# Nanobody edits at the interface with holo-[acyl-carrier-protein] synthase

The target is a holo-[acyl-carrier-protein] synthase from the FCB group of bacteria, possibly a single domain of it. The binder is a 114-residue nanobody.

Target sequence: MVPAVRCGVDMITVGRMALAADRSGQRFLRRIFTDAELACAGVPSLLAVRFAAKEAFFKALGTGLAGGVRWHDFSLPSCDDSSCEPLITGRSLELLNGRRVLASVSSTSEVAIAVVFLEGSGVNQ

Starting nanobody: DVQLQESGGGLVQAGGSLRLSCAASGSDTNPLFWGWWRQAPGKEREFVARIVFGESIMLADSVKGRFTISIDSAENTLALQMNRLKPEDTAVYYCFAENGDEYWGQGTQVTVSS

This is the structural model for those sequences.
Amino acid sequence: MVPAVRCGVDMITVGRMALAADRSGQRFLRRIFTDAELACAGVPSLLAVRFAAKEAFFKALGTGLAGGVRWHDFSLPSCDDSSCEPLITGRSLELLNGRRVLASVSSTSEVAIAVVFLEGSGVNQ
Amino acid sequence: DVQLQESGGGLVQAGGSLRLSCAASGSDTNPLFWGWWRQAPGKEREFVARIVFGESIMLADSVKGRFTISIDSAENTLALQMNRLKPEDTAVYYCFAENGDEYWGQGTQVTVSS
């Protein structure tokens, strides 16, 4: 069986994310970001890559926010810039249906980008 | 609170085009998250498109290549350009916005006939 591979990509300007965070306050940010992700809020590029990664994941999943999918379903909880191990929960985990998630992020002071791959592997480890 | 008003719905032949608009008023006339959902009779409301921070765009797979979402910043309106419409696009289209709370318009009917 050839595994099905899905890919999503998203890009956001770091300044736009910082401005949105400043305007919208903590309630809005908590709707999008988990507490672990918000621990990186003092570094705008790290917040921006997490947003881009969520968008990339939902694009790859193909459902957007339909069917009970929530922003918190995808999380990059470590502020360590060498780690890109997402935590998948909720309805998104069900829709993932055992597929592997691979994520990569990069940023400058101005732009953040994220790429997410979903790989269908069947039942193997 | 935020009030959302849709316009532009109507009856169109298959293959035709419509442009929906949504105006935001009240406490937030320039929502950071807004988009479109639709609901066909007897079905659940389904995602169509959204734009976040004025630059991050997501479209449902079923409408990619046919629908375009945009913001007219001069008029603070969200637009959905719908091209090559199909009978399965028939639904009530709802504007939604998000800034801590979710806000929904009353909906506008789009009917695509063959």
């Amino acid at each position: 069986m050839v595994p099905a591979v899905r890919c999503g990509v998203d890009m956001i300007t770091v300044g736009r994310m910082a401005l949105a965070a400043d305007r919208s306050g903590q309630r809005f940010l908590r709707r999008i970001f988990t507490d672990a992700e918000l621990a990186c809020a003092g570094v705008p590029s790290l917040l921006a890559v997490r947003f881009a990664a969520k968008e990339a994941f939902f694009k790859a999943l193909g459902t957007g926010l339909a069917g009970g999918v929530r922003w918190h379903d995808f999380s990059l909880p470590s502020c360590d810039d060498s780690s890109c191990e997402p935590l998948i929960t909720g309805r998104s985990l069900e829709l993932l249906n055992g597929r592997r998630v691979l994520a990569s992020v990069s940023s400058t002071s101005e732009v953040a980008i994220a790429v997410v791959f979903l790989e269908g592997s069947g039942v193997n480890q | 609170d935020v009030q959302l008003q849709e316009s532009g719905g109507g009856l169109v032949q298959a293959g035709g085009s419509l442009r929906l608009s949504c105006a935001a008023s009240g406490s937030d006339t320039n929502p950071l998250f807004w988009g479109w959902w639709r609901q066909a009779p007897g079905k659940e409301r389904e995602f169509v498109a959204r734009i976040v921070f004025g630059e991050s765009i997501m479209l449902a797979d079923s409408v990619k290549g046919r629908f375009t979402i945009s913001i007219d910043s001069a008029e603070n309106t969200l637009a959905l350009q719908m091209n090559r419409l199909k009978p399965e696009d028939t639904a009530v289209y709802y504007c939604f916005a998000e800034n801590g709370d979710e806000y929904w318009g009353q909906g506008t009917q789009v009917t695509v006939s063959s």

The site comprises helical residues (including R16, F28, R31, F51, E55, K59 and W71), strand residues D10 and I12, and a glycine-rich loop from G62 to R70. Numbering is sequential along each chain and follows no antibody scheme.

All structures and binding outcomes here are computed, and none is measured. Each mutant is built on and compared with the reference, the best design up to that point, which is initially the starting nanobody. Edits always refer to the binder.

## 1. I57E and D101E

I57E with D101E is predicted to make the nanobody bind worse. In CDR2, position 57 loses its backbone hydrogen bond to target K59, while CDR3 position 101 has no steady contact in either form. Binder G100 also loses its backbone bond to target R31, so the lost bonds may explain the decline.

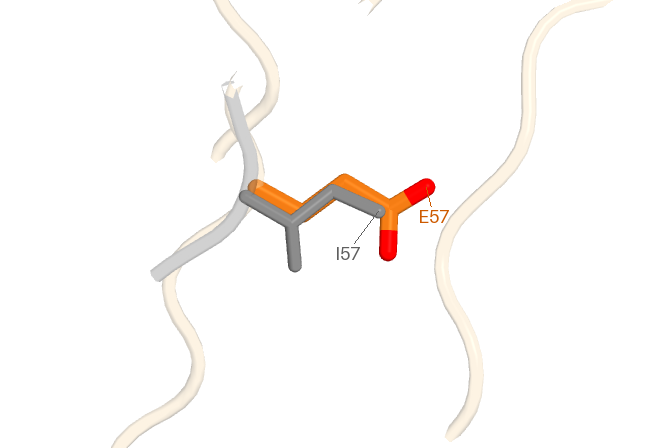
The I57E edit, with no target residue near enough to draw; close-ups show old side chains in gray, new ones in orange and target residues in blue. Here and below, any dashes link polar atoms that lie close in one sampled model; the text counts only contacts that most of the models share.

## 2. E55F and E98D

The predicted affinity conferred by E55F and E98D exceeds that of the reference, and both are carried forward. In CDR2, phenylalanine gives up hydrogen bonds to target T13 and a salt bridge to R16 but still packs against I12 and R16. The shorter CDR3 aspartate keeps the salt bridge to target R31. The contacts do not readily explain the gain.

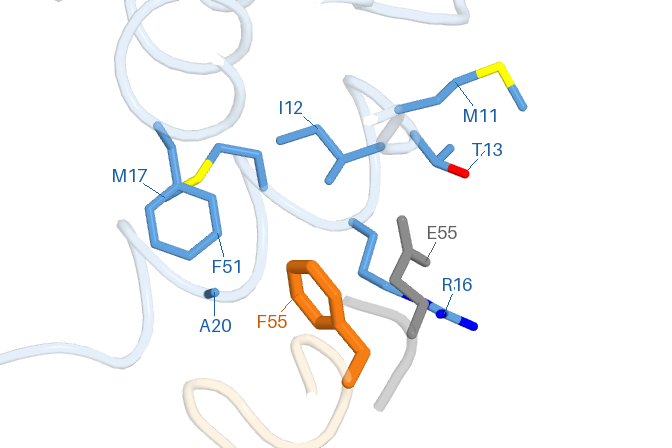
E55F beside target I12, T13 and R16.

## 3. F33I and F55D

Our model estimates that F33I with F55D leaves binding about unchanged, so the reference stands. In CDR1, isoleucine meets target F28 and W71 as phenylalanine did. Aspartate at 55 keeps target R16 but loses I12, perhaps offset by a new salt bridge from binder D28 to target R23.

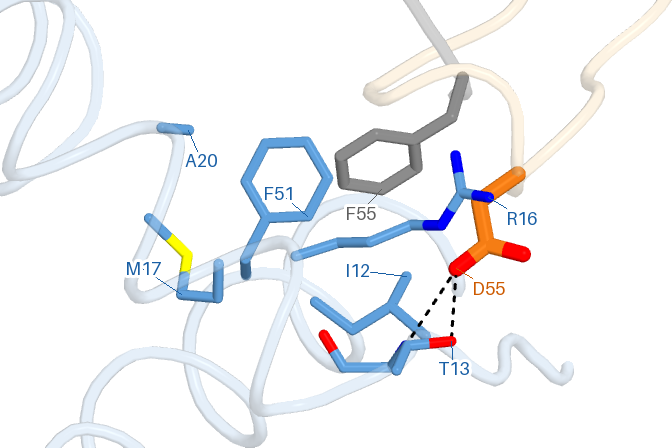
F55D beside target I12, T13 and R16.

## 4. L32I and F33L

The predicted effect of L32I and F33L is an improvement, and this mutant becomes the reference. Position 32 still packs against target S24 and F28, while the smaller residue at 33 keeps F28 and releases W71. Binder R50 now reaches target W71 and binder D98 reaches F28, suggesting a better fit around these rings.

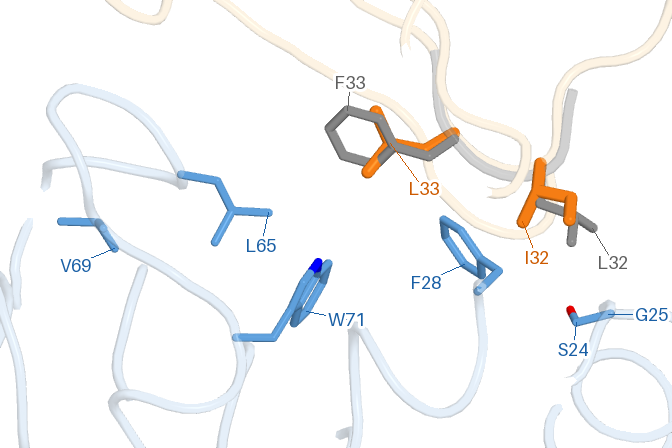
L32I and F33L near target S24, F28 and W71.

## 5. I32W and V52H

I32W with V52H is expected to make the nanobody bind far worse. Tryptophan adds contacts with target A20 and R23, and histidine in CDR2 trades target F28 and W71 for a hydrogen bond to target E55. Binder L33 and F53 both lose target F28, so the added bulk probably disrupts the hydrophobic core of the interface.

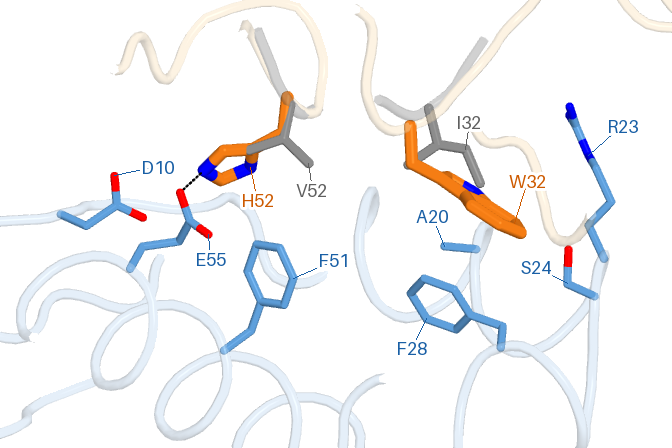
I32W and V52H near target R23, F28, F51 and E55, with the old binder laid onto the new pose.

## 6. I32T and L33F

The predicted affinity with I32T and L33F roughly equals that of the reference, which is retained. Threonine keeps target F28 but loses S24, while phenylalanine adds target L65 and W71. The loss and gain may cancel.

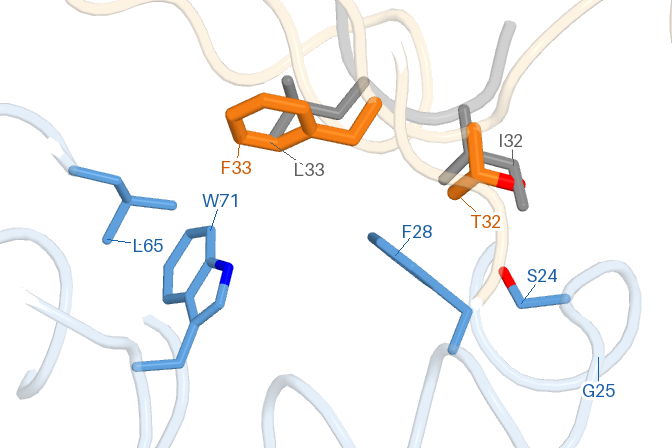
I32T and L33F near target S24, F28, L65 and W71.

## 7. I32R and R50L

Our model estimates that I32R with R50L greatly diminishes binding. The mutant cannot be placed reliably on the target, so its contacts are unknown. It puts a charge where binder I32 lay against target F28 and removes the arginine that paired with target E55 and packed against W71. Either could be responsible.

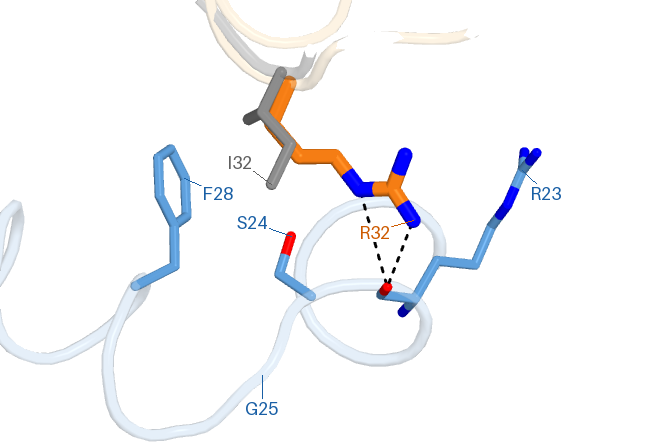
I32R near target R23, S24 and F28.

## 8. N99Q and G100A

The effect of N99Q and G100A on predicted binding is a reduction. CDR3 position 99 only grazes the target in either form, but position 100 loses its backbone hydrogen bonds to target R27 and R31. Glycine may permit a backbone shape here that alanine disfavors.

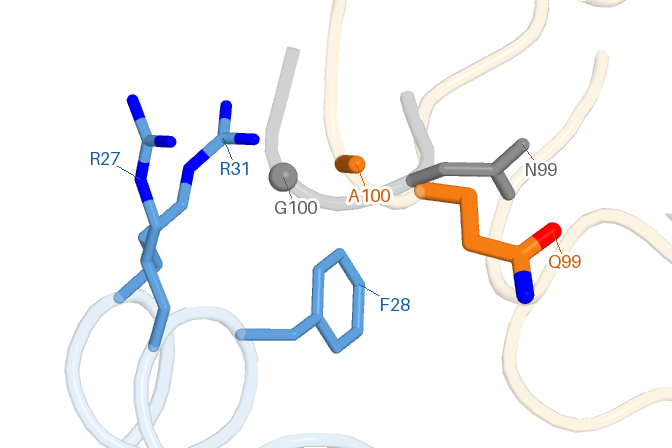
N99Q and G100A near target R27, F28 and R31.

## 9. V52T and G54S

V52T with G54S is predicted to make the nanobody bind better, and both CDR2 edits are kept. Threonine retains target F51 but releases F28 and W71, while serine meets target I12, where glycine had no steady contact. The pose shifts, seating binder I32 among target F28, R31, I32 and W71. This repacking plausibly supplies the gain.

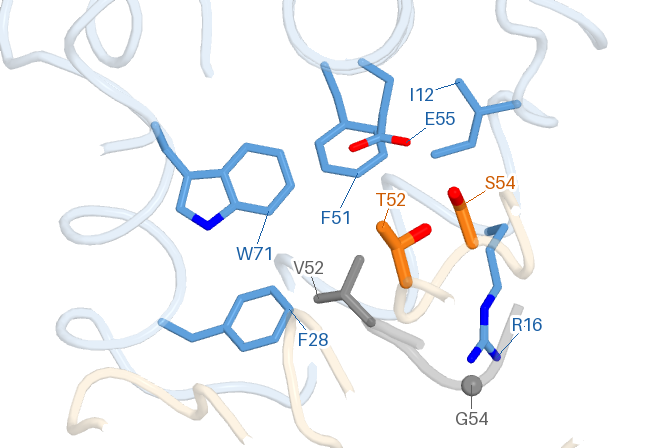
V52T and G54S near target I12, F28, F51 and W71.

## 10. P31A and D101V

The computed affinity with P31A and D101V trails that of the reference. CDR1 position 31 only brushes target F28 in either form. Valine still touches target R27 but cannot form aspartate's salt bridge, although binder D28 gains one there. Binder F96 and W104 also leave target A66, which may contribute to the decline.

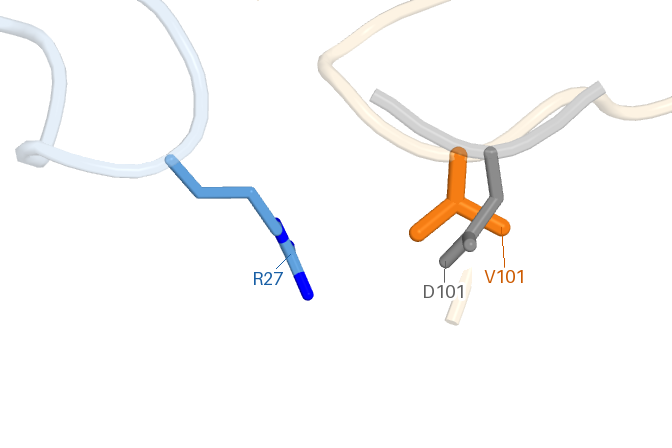
D101V beside target R27.

## 11. T52V and N99Q

Our model estimates that T52V with N99Q diminishes binding. Valine regains target W71, while glutamine makes only a glancing new contact with F28. The pose shifts and binder I32 leaves target R31, I32 and W71, apparently undoing the earlier repacking even with binder S54 present.

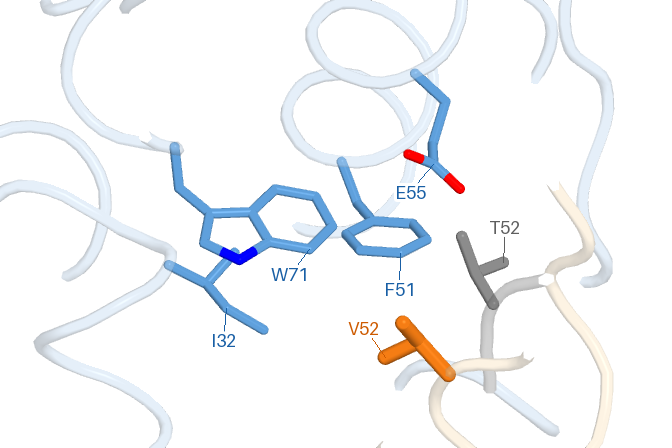
T52V near target I32, F51 and W71.

## 12. D98T and G100S

The predicted effect of D98T and G100S is a large reduction in binding. Threonine loses the salt bridge to target R31 and only skims W71, while position 100 stays peripheral. Binder D101 and E102 also lose their bridges to target R27 and R31, respectively. CDR3 seems to give up its anchors without finding replacements.

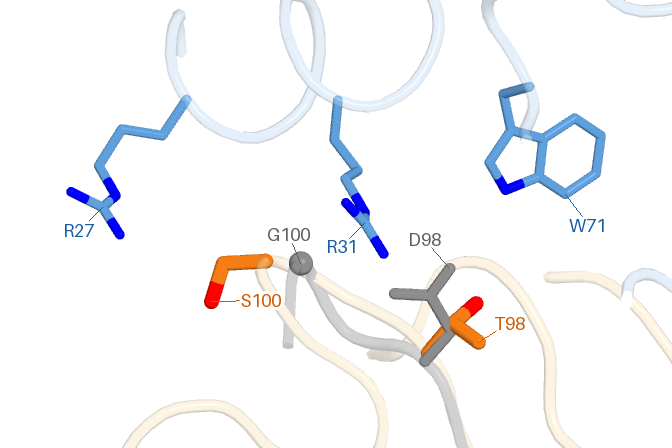
D98T and G100S near target R27, R31 and W71.

## 13. M58L

M58L is expected to make little difference to binding and is not adopted. In CDR2, leucine keeps target K59 and G62 but loses T63, and binder F53 loses its backbone bond to target R16. The similarly sized hydrophobic side chain appears to be an adequate substitute.

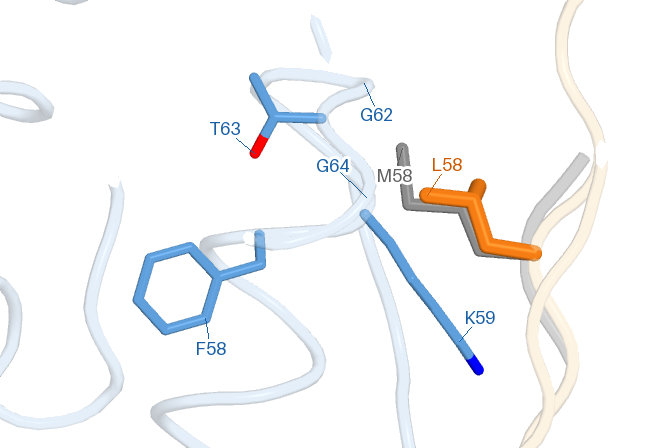
M58L beside target K59, G62 and T63.

## 14. I32L and T52V

The predicted affinity with I32L and T52V falls below that of the reference. Valine again reaches target W71, along with F28, and the pose shifts. Leucine at 32 touches target S24 and F28 but gives up R31, I32 and W71. Both mutants restoring valine lose this seating, which points to position 52, although neither isolates it.

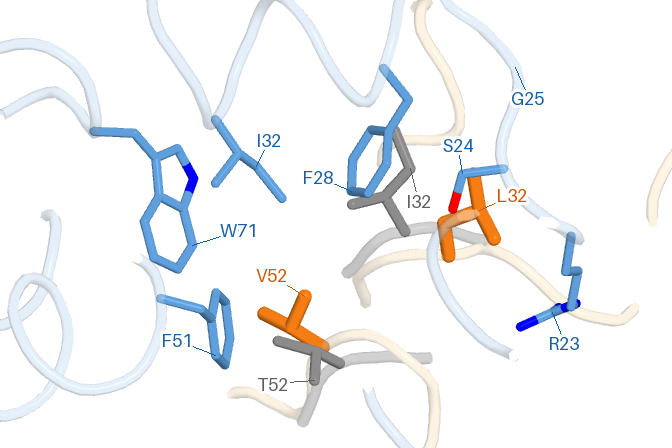
I32L and T52V near target S24, F28, F51 and W71, with the old binder laid onto the new pose.

## 15. D98Q

Our model estimates that D98Q boosts binding, making this mutant the reference. Position 98 abandons its salt bridge to target R31, instead packing against L65 and hydrogen bonding to W71 and the V69 backbone. Binder D28 now pairs with target R31, and binder R50 bonds to the target T63 backbone. The longer, neutral amide appears well suited to the target loop.

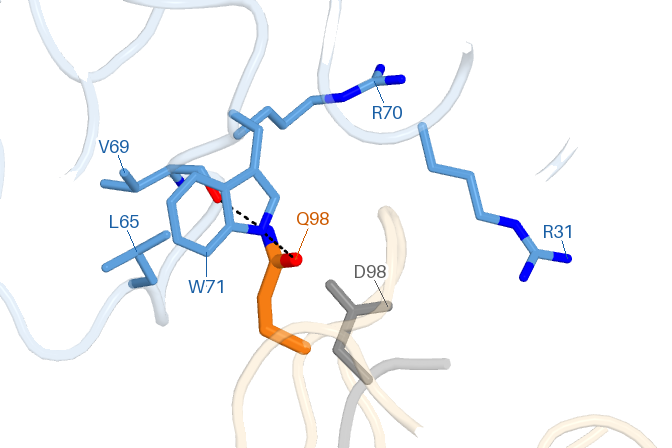
D98Q near target R31, L65, V69 and W71.

## 16. Q98E

The effect of Q98E on predicted binding is a reduction. Glutamate keeps the hydrogen bond to target W71 but loses L65 and the V69 backbone. It matches glutamine in size but cannot donate a side-chain hydrogen bond, which probably explains the lost backbone contact.

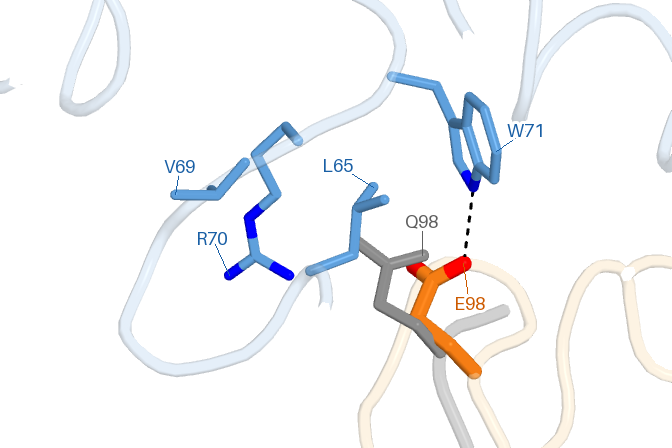
Q98E near target L65, V69 and W71.

## 17. N99E and E102I

N99E with E102I is predicted to make the nanobody bind far worse. Position 99 exchanges packing against target R31 for a backbone hydrogen bond to it. Isoleucine at 102 loses target A66 and the bonds to the G67 and G68 backbone, and binder D28 loses its salt bridge. Detachment from the target loop is a likely cause, though the edits are not separated.

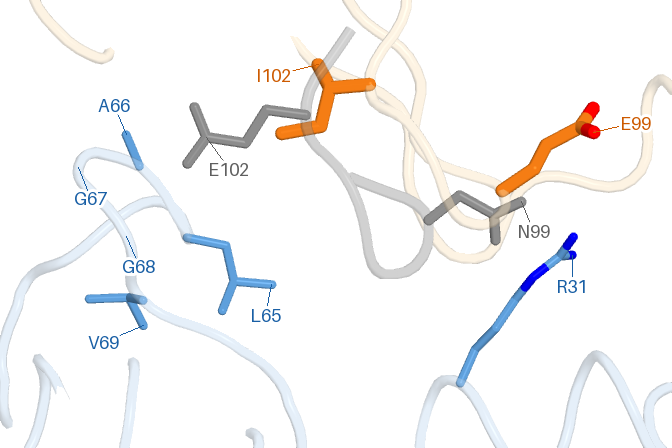
N99E and E102I near target R31, A66, G67 and G68.

## The resulting design and what the predictions favor

The best design is mutant 15, which differs from the start by L32I, F33L, V52T, G54S, E55F and E98Q. Its interface is modelled confidently, and its predicted binding is far better than that of the starting nanobody.

Final nanobody: DVQLQESGGGLVQAGGSLRLSCAASGSDTNPILWGWWRQAPGKEREFVARITFSFSIMLADSVKGRFTISIDSAENTLALQMNRLKPEDTAVYYCFAQNGDEYWGQGTQVTVSS

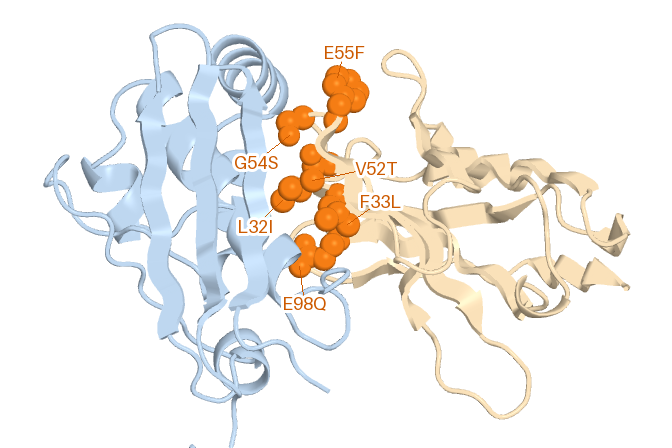
The final complex, with the target in pale blue, the binder in pale orange and side chains that differ from the start as orange spheres.

The predictions favor medium-sized hydrophobic side chains at binder positions 32 and 33, against target F28 and W71. Small residues, T52 and S54, flank binder F53, which lies across target I12, M17, A20, F28 and F51 and is never varied. Binder positions 55 and 58 appear more tolerant.

Along the target's glycine-rich loop, the predictions favor hydrogen-bond partners for the backbone: binder R50, which also pairs with target E55, a glutamate at 102, and a glutamine at 98. The preference for glutamine over aspartate or glutamate is the best-supported one, since single edits isolate it. Binder W37, F47, F96 and W104 pack against the same loop.

Changes to avoid, all inferred from paired edits, are added bulk or positive charge at 32, histidine or valine at 52, replacement of G100, and loss of the charged groups at 50 or 102. Overall, the predictions favor a snug hydrophobic center bordered by polar groups matched to the target's backbone.